Engineer: What is the target, and where does the binder sit?

Analyst: It is a helicase superfamily 3 single-stranded DNA/RNA virus domain-containing protein from an unclassified Methanocaldococcus, possibly just one domain of it. The site combines helical surface with a long loop.

Engineer: The target sequence is: MDYITLINYIKRNYSSKFLTDSQKEAYNKLKKFLLFDNVVNLYGKSGVGKTFLGWVFAKDNNFIYFKTEEEFKKYKTTRKMNVIIDNGELNDGRNIRRLISLKANKAIYISKGETLDYSVKLTLNWRDVEHVLENISPIIEKNKNIYIDNFFDSDLNLWKVFKVMTYGY

The starting design, a 63-residue minibinder, is: GREEELARLRALVEKHPQLGQHYAIVKFFARMQSAAESDEERARLERQIDQLIAQLDAKLAQQ

Folding the sequences together gives this model.
């Protein structure tokens, strides 16, 4: 199994039933916070699953998902939309709201750090990793040797899990 | 046997949360082993699980 095969499997099979408990909690907080502010933030370290949560939220709630701020800026539309902007690089709430006001009514701004008054943190614990392994289990090679020797040098990171499960190290 | 090893590793993860992804991988393979339908597959998974636990224990000993 290679990385491309894993990513394609995830893109074909994403839905709310595959959310980890941490993602489900964040999902519910995002829905609640959007009742109080049109622009909310989802943040967390690299590899905690923000993108997958963004895909599911967009699908469930008819938001348009953009992988980057540039993709959002380039998108042509005649109506304001509800949007998710992934990989946000702005750190000032005023600039974020200015970006959003160009084309959007409601927005979730996804970033590594906290950027807005209504922000939801997504974290990753071992139960979440177990959940993700179960979700991808149909395509995992059972007899591939796996080497897990970097566990003290980093936070939990799904990219590392995917690397180990595809390349073996 | 294996249940006792997983309980030991679980306790280590509670003290060292950074071990979480490694524990999750070990636990996942242990469940795959319990669901295996052939003795050959069970034996392969046994060796893989033993290797993963040994890697984790060796890394902890260096700390």
């Amino acid at each position: 199994m290679d990385y491309i095969t894993l990513i394609n499997y995830i893109k074909r099979n994403y839905s709310s039933k595959f959310l980890t408990d941490s993602q489900k909690e964040a999902y519910n907080k995002l829905k609640k916070f959007l009742l109080f502010d049109n622009v909310v933030n989802l943040y967390g370290k690299s590899g905690v699953g923000k993108t997958f949560l963004g895909w599911v939220f967009a699908k469930d709630n008819n938001f348009i998902y953009f992988k980057t701020e540039e993709e959002f800026k380039k998108y042509k539309t005649t109506r304001k939309m509800n949007v998710i902007i992934d990989n946000g690089e702005l750190n000032d709430g005023r600039n974020i709201r200015r970006l959003i006001s160009l084309k959007a009514n409601k927005a979730i701004y996804i970033s590594k750090g906290e950027t807005l008054d209504y922000s939801v943190k997504l974290t990753l614990n071992w139960r979440d990793v177990e959940h993700v392994l179960e979700n991808i289990s149909p395509i995992i090679e059972k007899n591939k040797n796996i080497y897990i020797d970097n566990f003290f040098d980093s936070d939990l990171n799904l990219w590392k899990v995917f690397k180990v499960m595809t390349y073996g190290y | 046997g294996r249940e006792e090893e997983l309980a030991r590793l679980r306790a280590l993860v509670e003290k060292h949360p950074q071990l979480g992804q490694h524990y999750a991988i070990v636990k996942f393979f242990a469940r795959m082993q319990s669901a295996a339908e052939s003795d050959e597959e069970r034996a392969r998974l046994e060796r893989q699980i033993d290797q993963l636990i040994a890697q984790l224990d060796a890394k902890l000993a260096q700390q």

Analyst: Residues numbered above 100 here are the target's, and the rest are the binder's. All structures and binding outcomes come from modeling, not measurement. Each round is compared with the template, the best design so far.

Engineer: The first round is Q48Y, in helix 3. What does the glutamine do?

Analyst: It rests against N145 and I146 and hydrogen-bonds to the I146 backbone. The replacement is predicted to bind far worse, with no reliable placement of the binder. Tyrosine probably cannot reproduce the amide's bond to the loop.

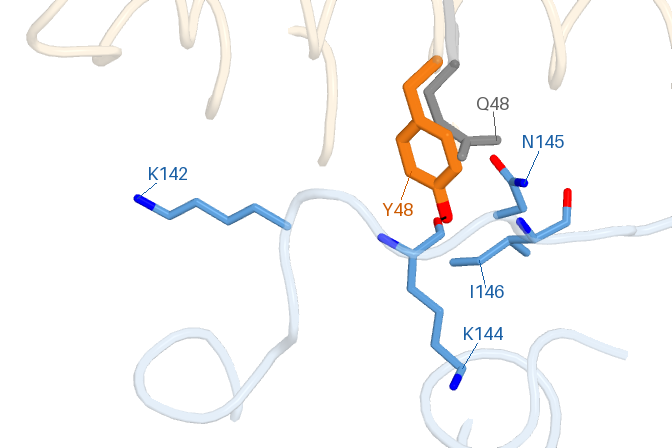
Q48Y near target K142, N145 and I146, with the old side chain gray, the new one orange and target residues blue. In every panel, a dashed line is a polar contact in that particular model; some don't hold up in repeat predictions, and the text doesn't count them.

Engineer: What about I25L/V26W, in helix 2?

Analyst: I25 grazes L133, I148 and V164, while V26 has no lasting contact. The pair is far inferior by the score, and its docking is uncertain. Either the reshaped side chain or the bulky tryptophan could disturb the fit.

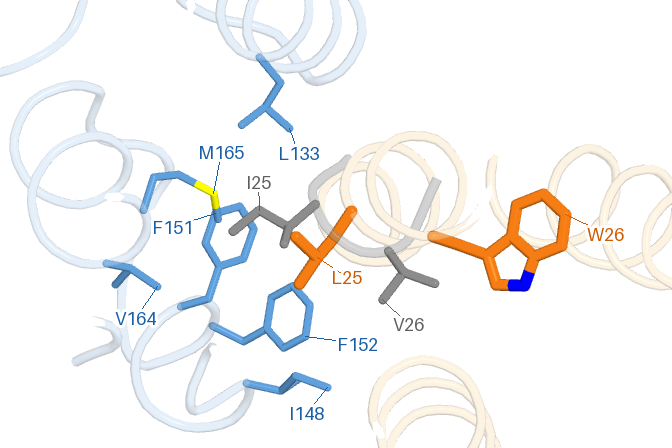
I25L/V26W near target L133, I148 and V164.

Engineer: And P17Y/I25Y?

Analyst: P17, also in helix 2, only brushes L156, and I25 is as before. Predicted binding is much worse, without a trustworthy pose. A ring at 25 may crowd the hydrophobic patch, though losing proline could also matter.

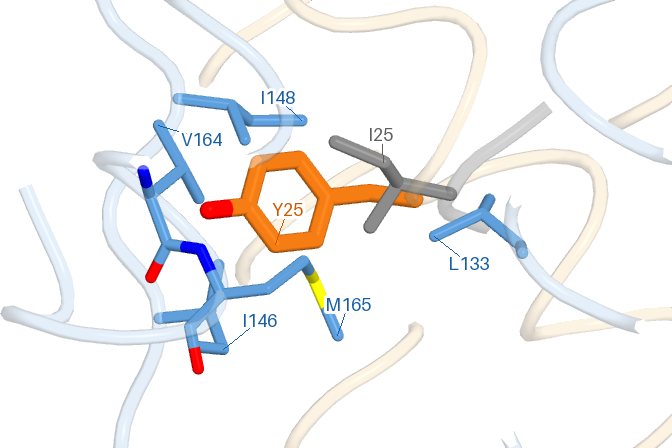
I25Y, overlaid on the template's pose, near target L133, I148 and M165.

Engineer: Next is F29Y/I49V.

Analyst: F29 in helix 2 lies against I146 and M165; I49 in helix 3 has no regular target partner. The pair is predicted to be helpful and becomes the template. Y29 keeps both partners, while the H22–F151 contact and R31's packing against E134 disappear. These contacts don't explain the gain.

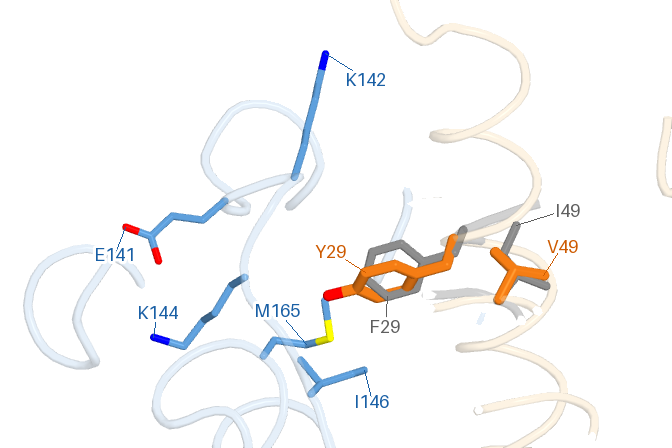
F29Y/I49V with target E141, I146 and M165.

Engineer: How does Q18L fare, in helix 2?

Analyst: Q18 skims D153 and L156. Leucine is inferior by the score, despite meeting F152 and S154. This acidic edge of the site may prefer a polar neighbor.

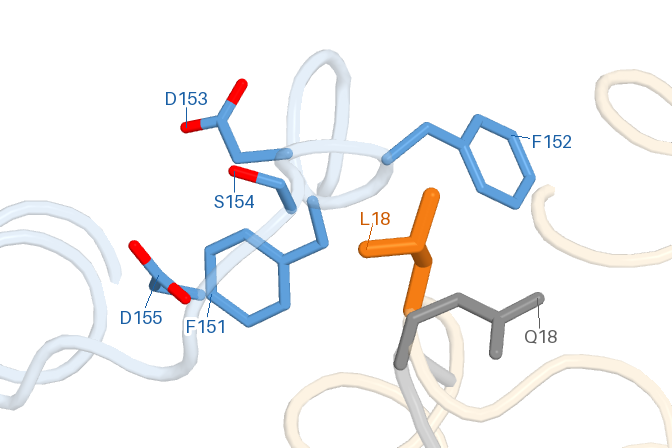
Q18L beside target F152, D153 and S154.

Engineer: Then Q21A/F28I, both in helix 2?

Analyst: Q21 contacts V129, F152, L156 and V161 and hydrogen-bonds to the N157 backbone. F28 meets L133, S137 and I140. This design is predicted to bind better and is carried forward. A21 touches just F151, and I28 adds E134. Elsewhere R10 forms a salt bridge with E130, I25 reaches M165 and Y29 reaches I140. Smaller side chains may let the helix settle closer, but neither replacement can be credited alone.

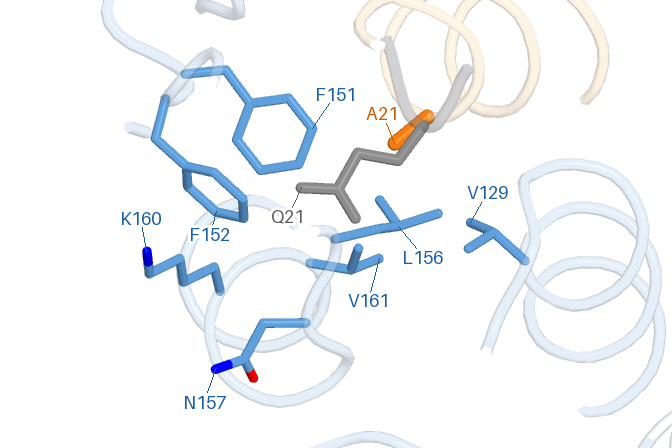
Q21A with target V129, F151, L156 and N157.

Engineer: What happens with G20L/L52V?

Analyst: G20 in helix 2 lightly touches W126, and L52 in helix 3 covers I146 and I148. The combination is predicted to be very harmful, leaving no dependable pose. Leucine may lack room at 20, or valine may fall short of the loop.

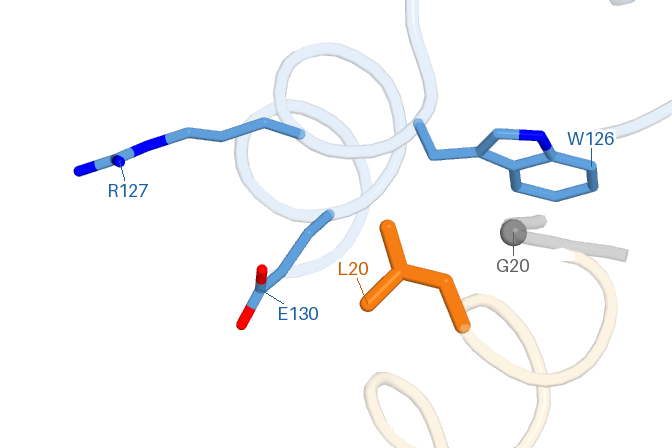
G20L near target W126, R127 and E130.

Engineer: And P17W/Q18H?

Analyst: P17 now grazes W126, and Q18 grazes D153. By the score this is far inferior, and the binder's position is unresolved. Two new rings may disrupt the start of helix 2.

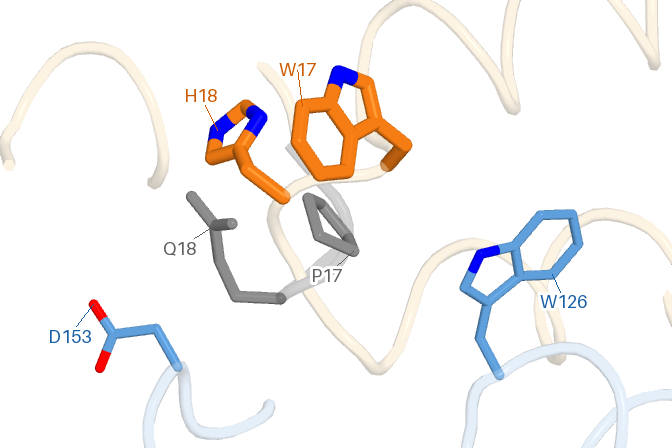
P17W/Q18H, overlaid on the template's pose, with target W126 and D153.

Engineer: What does A21I do?

Analyst: Alanine touches F151, and its replacement is predicted to bind worse. Isoleucine adds V129, F152, L156 and V161, and K27 gains a salt bridge to E134, but Y29 loses M165 and Q55 stops resting on I148. Bulk here may prop the binder away from other contacts.

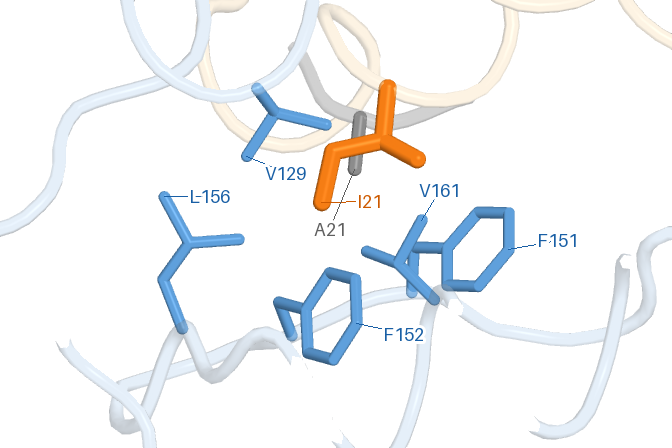
A21I among target V129, F151, F152, L156 and V161.

Engineer: Now Y23E/L52V.

Analyst: Y23 in helix 2 leans on W126, and L52 on I146 and I148. The prediction is for much worse binding, with no settled pose. Both replacements remove hydrophobic surface, a plausible cause. L52V also appeared with G20L, so it is suspect, though never isolated.

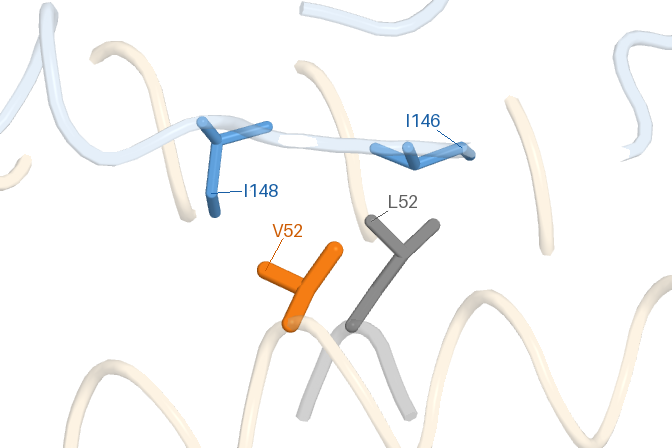
L52V beside target I146 and I148.

Engineer: What about A24L, in helix 2?

Analyst: A24 sits against V129 and E130. Leucine is predicted to be strongly harmful. It adds W126 and L133, yet I28 loses E134, and Y29 loses I140 and M165. It probably wedges the two helices apart.

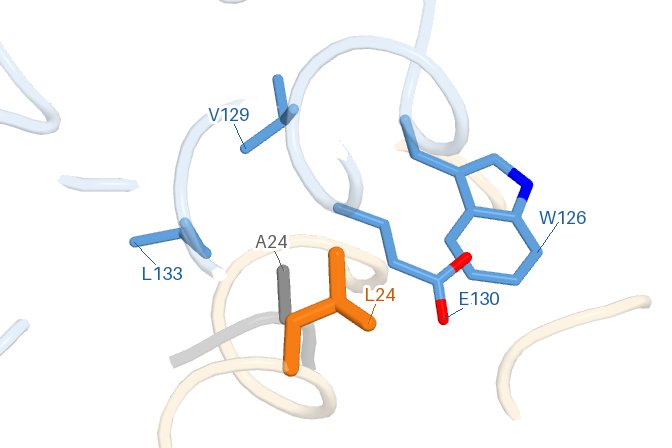
A24L facing target W126, V129, E130 and L133.

Engineer: And K27Q/Q51D?

Analyst: K27 in helix 2 makes a salt bridge with E130; Q51 in helix 3 has no consistent partner. The result is far inferior by the score. Q27 offers E130 only a hydrogen bond, D51 brushes I146, and L52 loses I148. The missing charge pair or an acid beside the hydrophobic loop could be responsible.

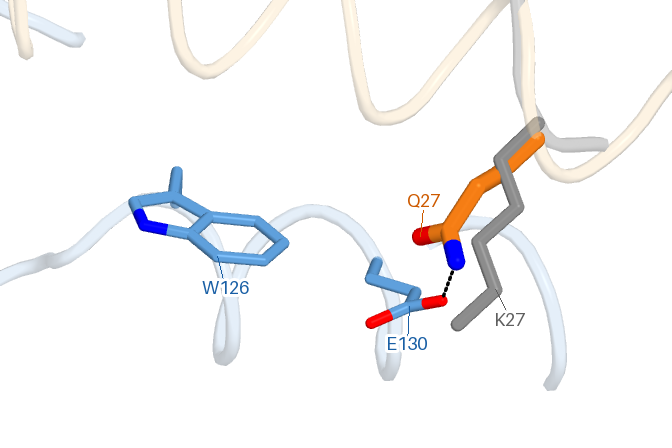
K27Q with target W126 and E130.

Engineer: How about I25M/K59V?

Analyst: I25 now contacts I148, F151 and M165, while K59 in helix 3 hydrogen-bonds to the D149 backbone. Together they are predicted to bind far worse. M25 keeps I148 but shifts to V161 and V164, and V59 disengages. The R10–E130 bridge also goes, as does a hydrogen bond the template makes from Y29 to the E141 backbone. Altered central packing and a lost anchor may both contribute.

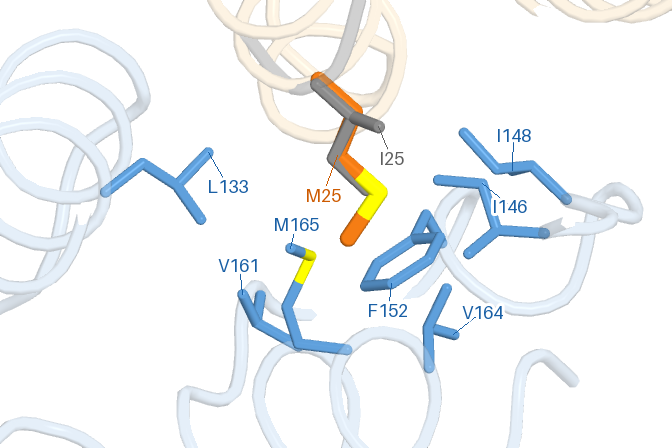
I25M among target I148, V161, V164 and M165.

Engineer: Next comes D57E, in helix 3.

Analyst: D57 makes no persistent target contact. The replacement is superior by the score and joins the template. E57 stays off the target too, so contacts offer no explanation; glutamate's greater helix propensity might.

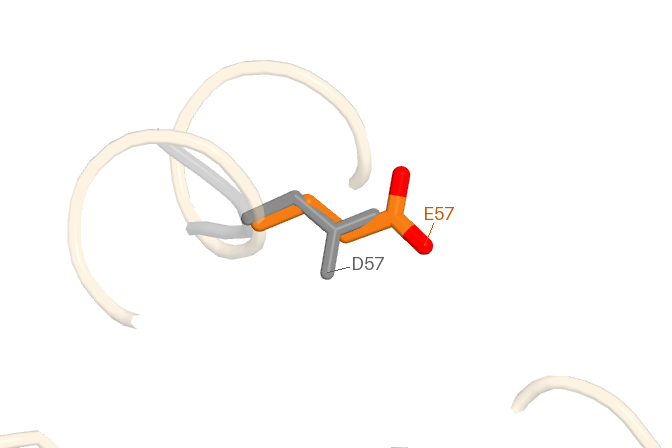
D57E, with no target residue close enough to draw.

Engineer: What of Y29Q/R31N, in helix 2?

Analyst: Y29 touches I140, I146 and M165 and bonds to the E141 backbone; R31 pairs with E134. The change is predicted to be harmless but no better, so the template stays. Q29 retains only I146, and N31 lets go. A new I25–V164 contact and an E37–K142 salt bridge may compensate.

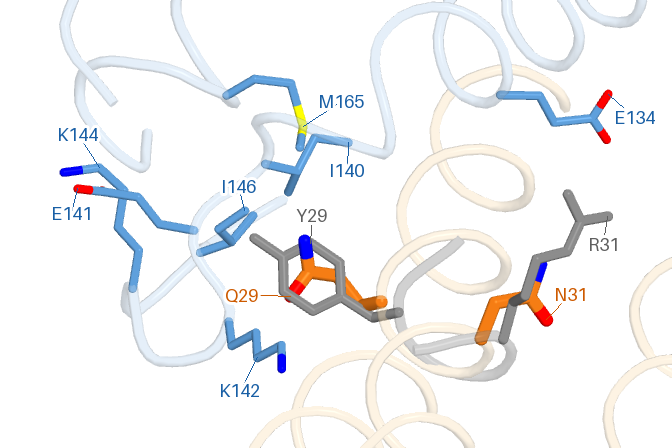
Y29Q/R31N near target E134, E141, I146 and M165.

Engineer: And I28K/Q55F?

Analyst: I28 lies against L133, E134, S137 and I140. Q55 in helix 3 hydrogen-bonds to the backbone of I148 and D149. The pair is predicted to be very harmful, and no convincing pose emerges. Lysine may bury a charge, and phenylalanine cannot make those bonds.

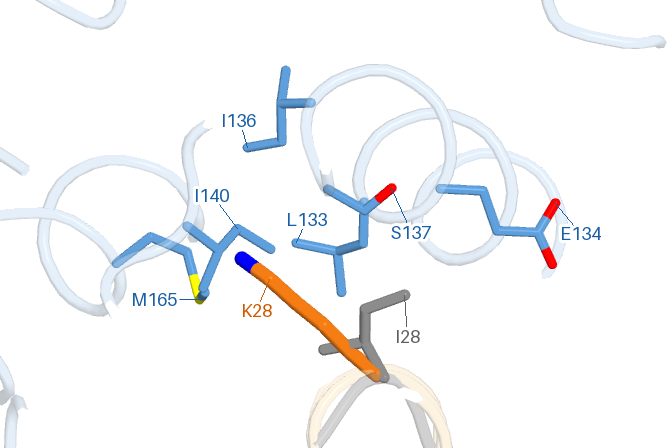
I28K, overlaid on the template's pose, near target L133, E134 and I140.

Engineer: Then L12Q/A54D?

Analyst: Neither L12 in helix 1 nor A54 in helix 3 steadily engages the target. The design is predicted to bind better and becomes the template. The new residues also stay clear, but A21 gains V129, Q48 gains I146 and K59 gains D153. Any effect is probably indirect.

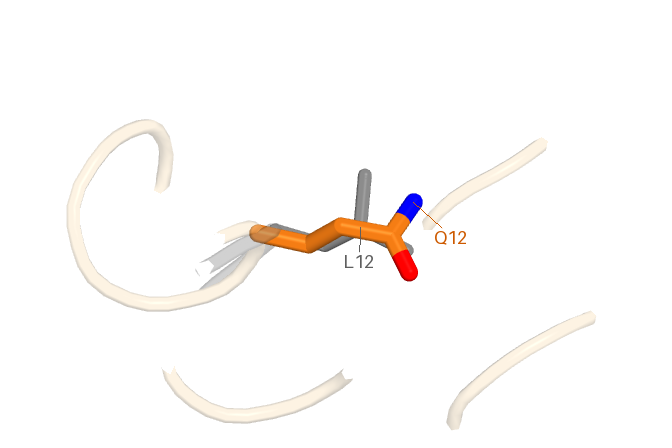
L12Q, with no target residue near enough to show.

Engineer: What about R10Y/R44L?

Analyst: R10 in helix 1 rests on W126 and pairs with E130, though it sits near the like-charged R127. R44 in helix 3 hydrogen-bonds to N143. This variant is inferior by the score. Y10 keeps W126 and bonds to R127, while L44 merely touches N143. Q48 and Q55 gain backbone bonds, but the L19–D153, A21–V129 and Q48–I146 packing contacts vanish. Losing the arginines' polar interactions may outweigh the gains.

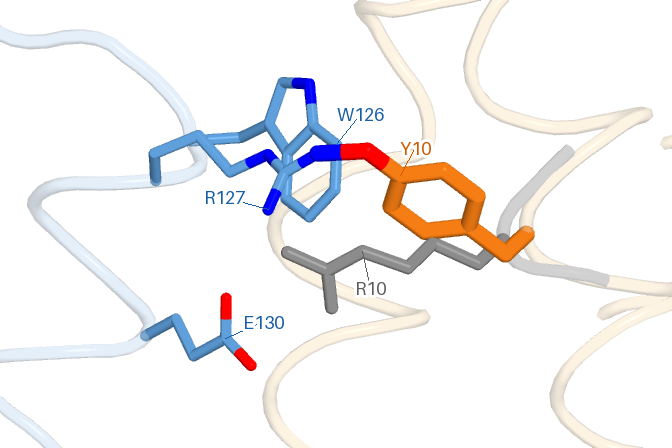
R10Y with target W126, R127 and E130.

Engineer: Which design is best overall?

Analyst: The one carrying L12Q/Q21A/F28I/F29Y/I49V/A54D/D57E. It is far superior to the start by the score, with a confidently modeled interface.

Its sequence is: GREEELARLRAQVEKHPQLGAHYAIVKIYARMQSAAESDEERARLERQVDQLIDQLEAKLAQQ

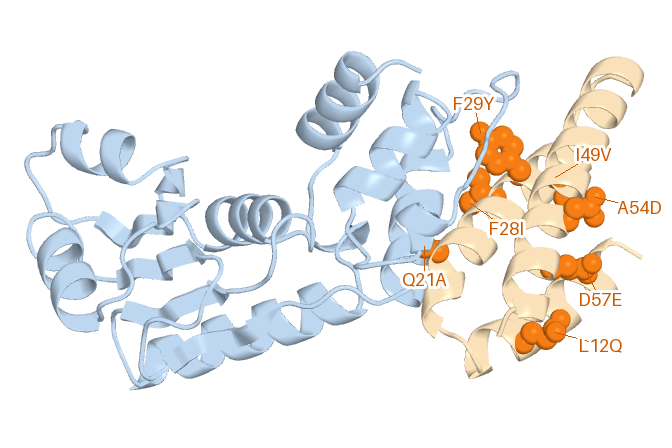
The final complex, target pale blue and binder pale orange, with side chains that differ from the start as orange spheres.

Engineer: So what does this target want from a binder?

Analyst: The predictions favor a close-fitting helix 2, with small alanines at 21 and 24 and isoleucines at 25 and 28 against the hydrophobic surface around L133, I148 and M165. Along the loop, they favor Q48, Q55 and K59 bonding to backbone, with L52 covering I146 and I148. At the rim, they favor Y23 on W126, positive R10 and K27 facing E130, and polar residues at 18 and 44. Much of this rests on paired replacements, so individual roles remain tentative. Positions 29 and 31 appear more forgiving, and polar replacements away from the interface can help.

The clearest things to avoid are bulk at 21 or 24, tyrosine at 48 and leucine at 18. In these models, extra contacts at one position are a poor trade when they cost contacts elsewhere.